Biochemist: The target is a type II toxin-antitoxin system RelE/ParE family toxin from a Dehalococcoidia bacterium.

Target sequence: MLAEVRWTPFADSQYQALTRRFPRARAAIDGALRTIGVAGRQLPVAPNSGGLRTVETRRLASVPHLVLIFSEDSEGVFWVEEIRLLQRPAP

Starting minibinder: MRRLSEDEIEFLYYNAANLGYEDPAEVVRRFARREGLEVDLEVLAGFNGNIPARFFDPEVVRRLRRAFPDLFERFARFLAELDAAA

The two are predicted to dock like this:
Amino acid sequence: MLAEVRWTPFADSQYQALTRRFPRARAAIDGALRTIGVAGRQLPVAPNSGGLRTVETRRLASVPHLVLIFSEDSEGVFWVEEIRLLQRPAP
Amino acid sequence: MRRLSEDEIEFLYYNAANLGYEDPAEVVRRFARREGLEVDLEVLAGFNGNIPARFFDPEVVRRLRRAFPDLFERFARFLAELDAAA
């Protein structure tokens, strides 16, 4: 059963900027969104984070390696709050 | 006229670096010029290509994001324009 996944305005702006700059990152980010929808509650809560969870994108050549930071609201909806760059794409 | 605080400068720098811009300090400098904002160039130079360690804590980013929503919205528009001109 897929859970609902939404973007905060901040994370949405990051997604737009990242996919604009690195078009191939869209598939990697969309794959991470699917992981959140399928199994987001099974992903561990980061200690000291106030309930934030993480999921990394798949490592693909010429695509930045990213992590999505997300939370669950009181209605069971997941919110992507931030995308972080873990590694620039290789030339 | 309006001068960016150190926290605002760090937040903008972090966001440019985190979005993969090659020279985040230059991006922040150009944004400030476009928006008529003063920026302490010594603070910008002090990053020396590094993201401040406190930004690895997601709660720090969450708090700053909540503190500066209008600034980030303006920055996001600037980044879209910058990328379109490139």

Structural biologist: All structures and outcomes here are computed predictions, not laboratory measurements.

Biochemist: The first design changes the binder by N18W/A80D. What do those residues do, and what happens?

Structural biologist: N18, in the first helix, hydrogen bonds to the backbone of target I83 and L85 and rests against R84. A80, in the fifth helix, only grazes target R20. The design is predicted to bind far worse, with no reliable placement on the target. Tryptophan probably cannot replace a small amide that pairs with a strand's backbone, though A80D may share the blame.

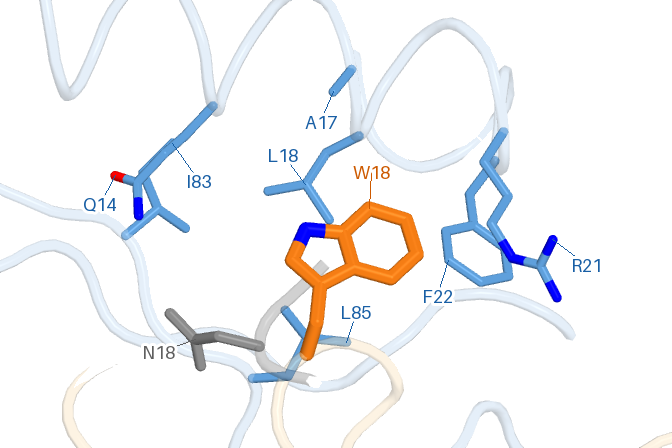
N18W is shown near target Q14, A17, L18, R21, F22, I83 and L85, with the old side chain gray, the new one orange and target residues blue. Each close-up shows one of several predicted models, with close polar atoms joined by dashes; some don't hold up in repeat predictions, and the text doesn't count them.

Biochemist: Back on the starting binder, what about D83E?

Structural biologist: D83, in the fifth helix, lies against target R20 and R21 and forms salt bridges with them. Computed binding drops sharply, and the binding mode becomes uncertain. Glutamate keeps the charge, so its extra methylene may put the carboxylate in the wrong place.

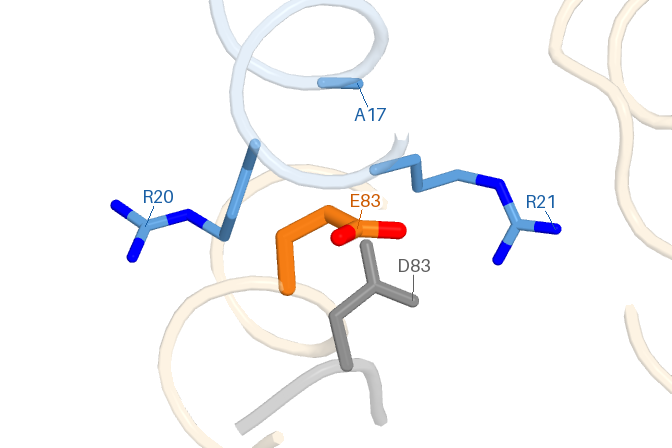
D83E is shown with target A17, R20 and R21.

Biochemist: And N18D/L79V in the binder?

Structural biologist: N18 bonds to the target backbone at I83 and L85, while L79 just brushes target R20. The pair is predicted to be severely damaging, leaving no dependable model of the complex. Aspartate matches asparagine's size but cannot donate a hydrogen bond to a backbone carbonyl. That is a plausible cause, although L79V is not separated from it.

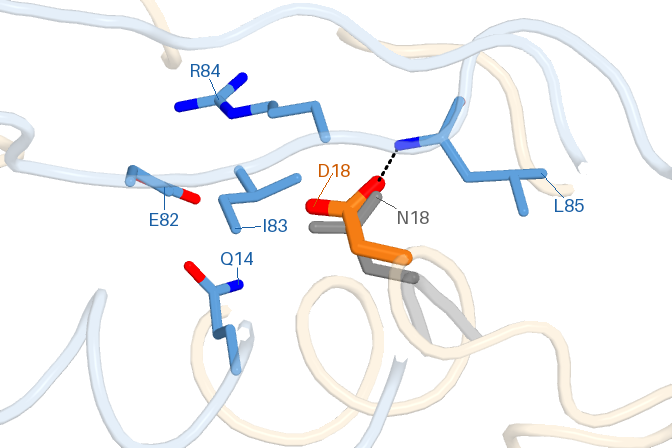
N18D is shown with target Q14, E82, I83, R84 and L85.

Biochemist: What does reversing a binder charge with E59R do?

Structural biologist: E59, in the fourth helix, makes only glancing contact with target S49. The mutant is predicted to bind much more tightly and becomes the running best. R59 hydrogen bonds to the backbone of target N48 and packs against S49, while neighboring binder P58 gains contact with target L52. Arginine probably supplies the reach and the donor groups to engage this loop.

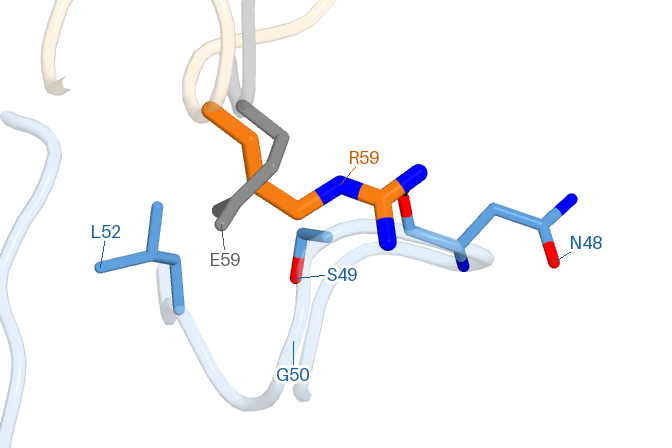
E59R is shown with target N48, S49, G50 and L52.

Biochemist: With R59 in place, how does the binder take I51P/L64F?

Structural biologist: Neither I51, in a loop, nor L64, in the fourth helix, touches the target consistently. Computed binding falls steeply. P51 skims target R84, and F64 stays off the interface. Elsewhere, binder Y14 loses its hydrogen bond to target E82, the binder's F56 backbone lets go of target R84, and R59 no longer packs on target S49. A rigid proline or a bulkier phenylalanine may distort the fold that positions them.

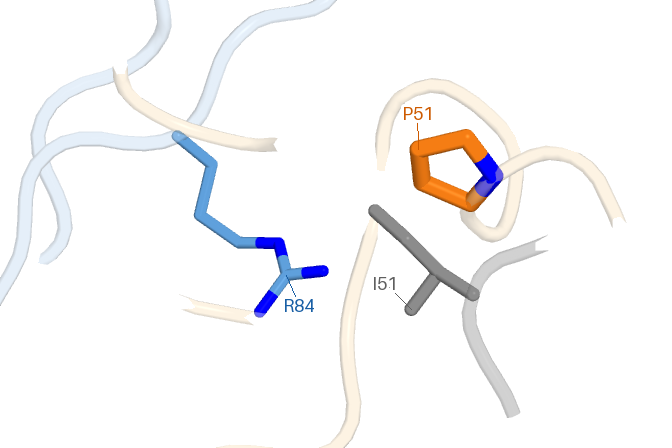
I51P is shown near target R84, with the old binder overlaid on the new pose.

Biochemist: How about Y21G in the binder?

Structural biologist: Y21, in the loop after the first helix, leans on target R21, and its backbone hydrogen bonds to target R88. The mutation is computed to be highly unfavorable, and no convincing arrangement of the chains emerges. Glycine removes the ring that lies against the arginine, and probably loosens the loop too.

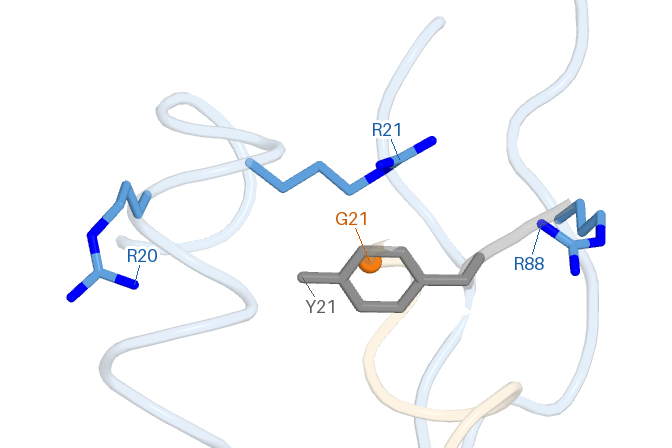
Y21G is shown with target R20, R21 and R88.

Biochemist: What happens with binder V61L?

Structural biologist: V61, in the fourth helix, sits against target F10 and E82 in the running best. This design is predicted to bind much more weakly. Leucine hardly reaches E82 and no longer packs on F10. The bond from binder Y14 to target E82 goes, as do the F56 backbone bond to target R84 and P58's contact with target I69. The site seems to fit compact valine, with the longer side chain pushing nearby contacts out of place.

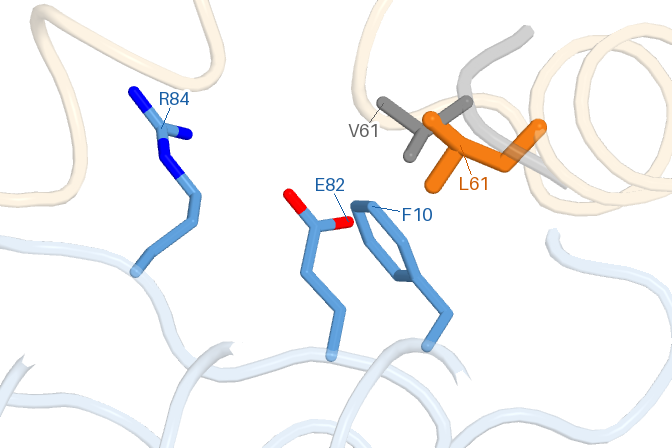
V61L is shown with target F10, E82 and R84.

Biochemist: And F56S/R65Y in the binder?

Structural biologist: F56, in a loop, bonds to target R84 through its backbone. R65, in the fourth helix, packs on target F10 and forms a salt bridge with E81. Together the mutations are predicted to be advantageous, and both join R59 in the running best. S56 keeps the backbone bond, which needs no aromatic side chain. Y65 gives up the salt bridge but still meets F10. Ring-against-ring packing may suit that spot, but neither mutation can be credited alone.

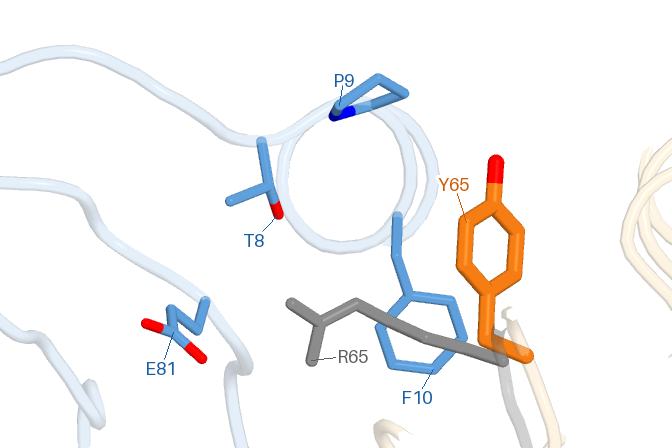
R65Y is shown with target T8, P9, F10 and E81.

Biochemist: Building on that, what does binder L19F/F72M give?

Structural biologist: L19, in the first helix, nestles against target Q14, A17 and L18, with a backbone hydrogen bond to R21. F72, in the fifth helix, covers target F10 and S13. Computed binding goes down a long way. F19 retains the other contacts but loses target L18, and M72 has no lasting contact with the target. Both patches lose packing, so either could be responsible.

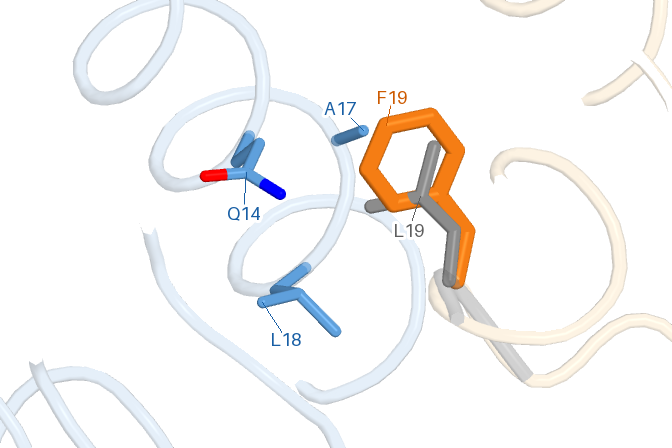
L19F is shown with target Q14, A17 and L18.

Biochemist: What about P58V in the binder?

Structural biologist: P58, in the fourth helix, touches target S49, L52 and I69. Valine is predicted to be tolerated, with about the same binding, and the running best keeps proline. V58 still meets L52 and I69 but not S49, and binder N15 loses contact with target F10. A small nonpolar side chain appears sufficient for this hydrophobic patch.

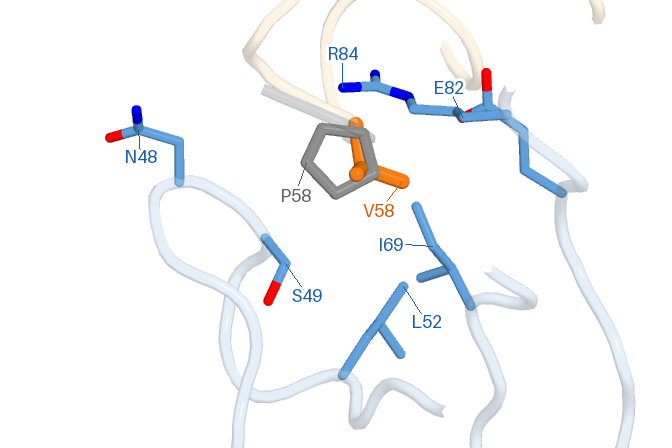
P58V is shown with target N48, S49, L52, I69, E82 and R84.

Biochemist: How does the binder fare with S56Y/R63V?

Structural biologist: S56 makes the backbone bond to target R84, and R63, in the fourth helix, has no regular partner on the target. The design is predicted to bind worse. Y56 preserves the bond, V63 remains off the interface, and binder R62 even gains packing on target L52, so the contacts do not explain the decline. Valine is a poor helix former, which could matter, as could restoring a ring at position 56.

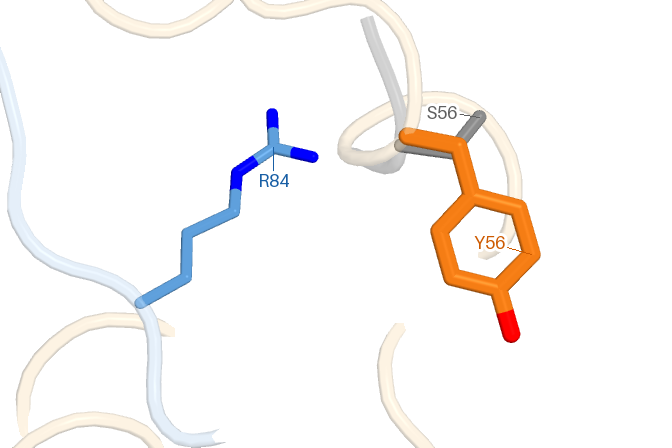
S56Y is shown with target R84.

Biochemist: And binder P58K/A80L?

Structural biologist: P58 rests on target S49, L52 and I69, and A80 is just within reach of target R20. The combination is computed to be unfavorable. K58 keeps I69 but trades S49 and L52 for target A46 and T54. L80 packs on R20 and binder Y14 gains packing on target E82, but the S56 backbone loses its bond to target R84. A long, charged lysine may fit poorly where proline and valine both sit comfortably, though L80 could contribute.

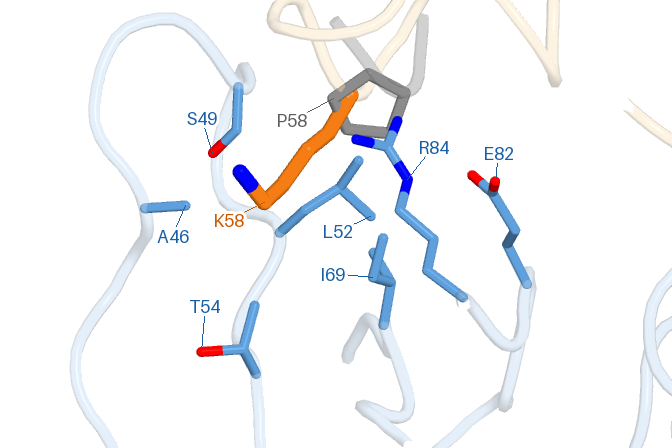
P58K is shown with target A46, S49, L52, T54, I69, E82 and R84.

Biochemist: What comes of Y14K/Y21A in the binder?

Structural biologist: Y14, in the first helix, hydrogen bonds to target E82 and R84, and Y21 lies against target R21. The pair is predicted to be very damaging, and the binder has no trustworthy position on the target. Lysine could pair with E82 but may repel R84, while alanine, like glycine earlier, removes the ring at position 21. Either loss might be enough.

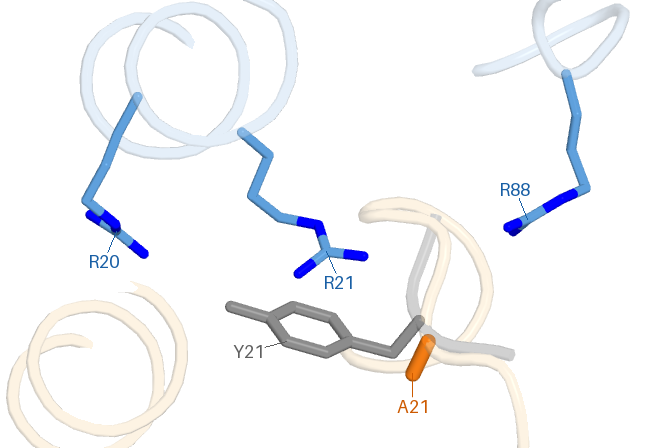
Y21A is shown with target R20, R21 and R88, with the variant overlaid on the earlier design's pose.

Biochemist: What does binder D83M do?

Structural biologist: D83 still packs on target R20 and R21 and forms salt bridges with them. With methionine, computed binding goes down. M83 keeps the packing but cannot form the salt bridges. Since glutamate also scores poorly, in the starting binder, the site probably prefers both aspartate's charge and its short reach.

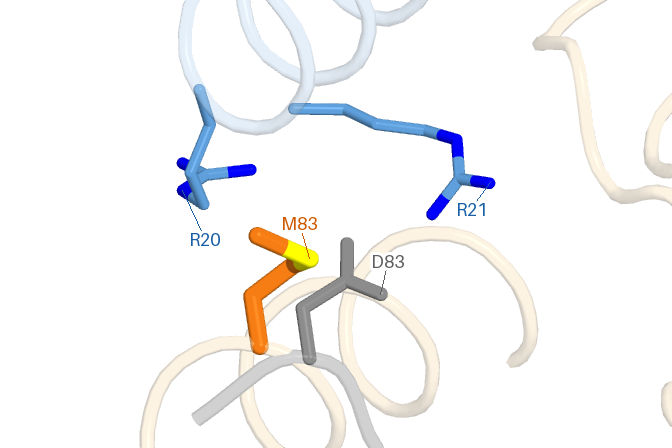
D83M is shown with target R20 and R21.

Biochemist: And R62Y in the binder?

Structural biologist: R62, in the fourth helix, forms a salt bridge with target E81. Predicted binding is essentially unchanged, and the running best keeps arginine. Y62 finds no stable contact, binder N15 comes off target F10, and R59 stops packing on target S49. The salt bridge seems to add little, perhaps because water competes for those charges.

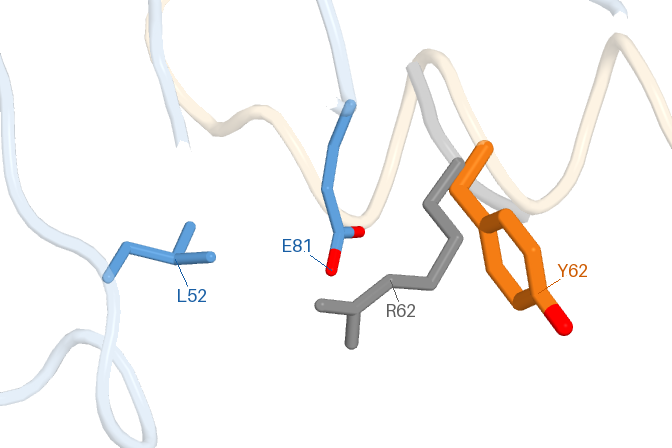
R62Y is shown with target L52 and E81.

Biochemist: How about binder A80S?

Structural biologist: A80 only grazes target R20. Serine is predicted to be tolerated, with no real gain or loss, so alanine stays. S80 makes the same faint contact, suggesting that either small side chain fits this edge of the interface.

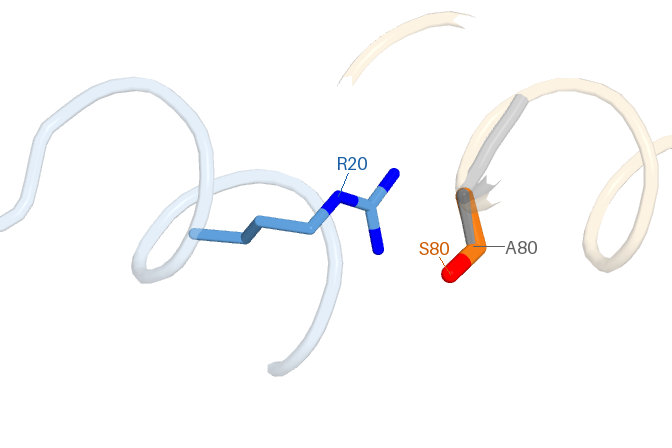
A80S is shown with target R20.

Biochemist: Which design is best overall?

Structural biologist: The one carrying F56S/E59R/R65Y, which is predicted to bind far better than the starting binder.

Final sequence: MRRLSEDEIEFLYYNAANLGYEDPAEVVRRFARREGLEVDLEVLAGFNGNIPARFSDPRVVRRLYRAFPDLFERFARFLAELDAAA

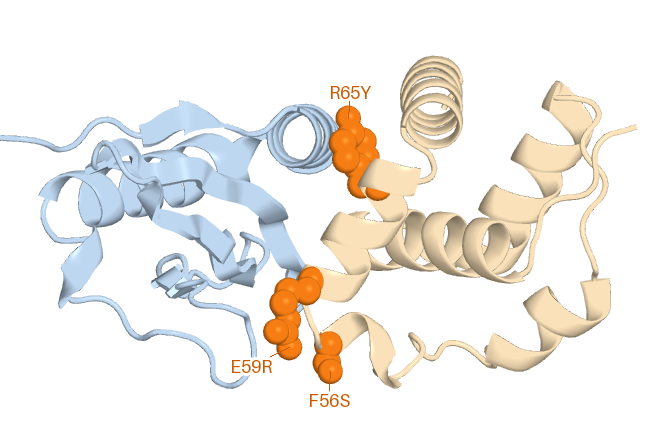
The whole final complex is shown with the target pale blue, the binder pale orange and the side chains that differ from the start as orange spheres.

Biochemist: So what does this target want from a binder?

Structural biologist: The predictions favor hydrogen bonds along the target strand from E82 to L85, made by binder Y14, N18 and the backbone at positions 55 and 56. They also favor arginine at binder position 59, reaching the backbone of target N48, which is the clearest gain from a single mutation.

The target's arginines are best met by a ring at binder position 21, against R21, and by aspartate at 83, against R20 and R21. Binder E22 pairs with target R88, though it is never varied.

For packing, the predictions favor valine at binder position 61, beside target F10 and E82, and proline or valine at 58, on target L52 and I69. Binder L19 on the target helix, F72 on target F10, and S56 with Y65 are favored too, but that evidence comes from paired mutations, as does the evidence for Y14 and N18. Binder positions 62 and 80 allow some latitude, and salt bridges to target E81 look dispensable.

The predictions argue against stripping the ring from position 21 and against assuming that a conservative swap is safe, as D83E and V61L show. They also call for care with binder residues that do not touch the target, since these may hold the interface in shape.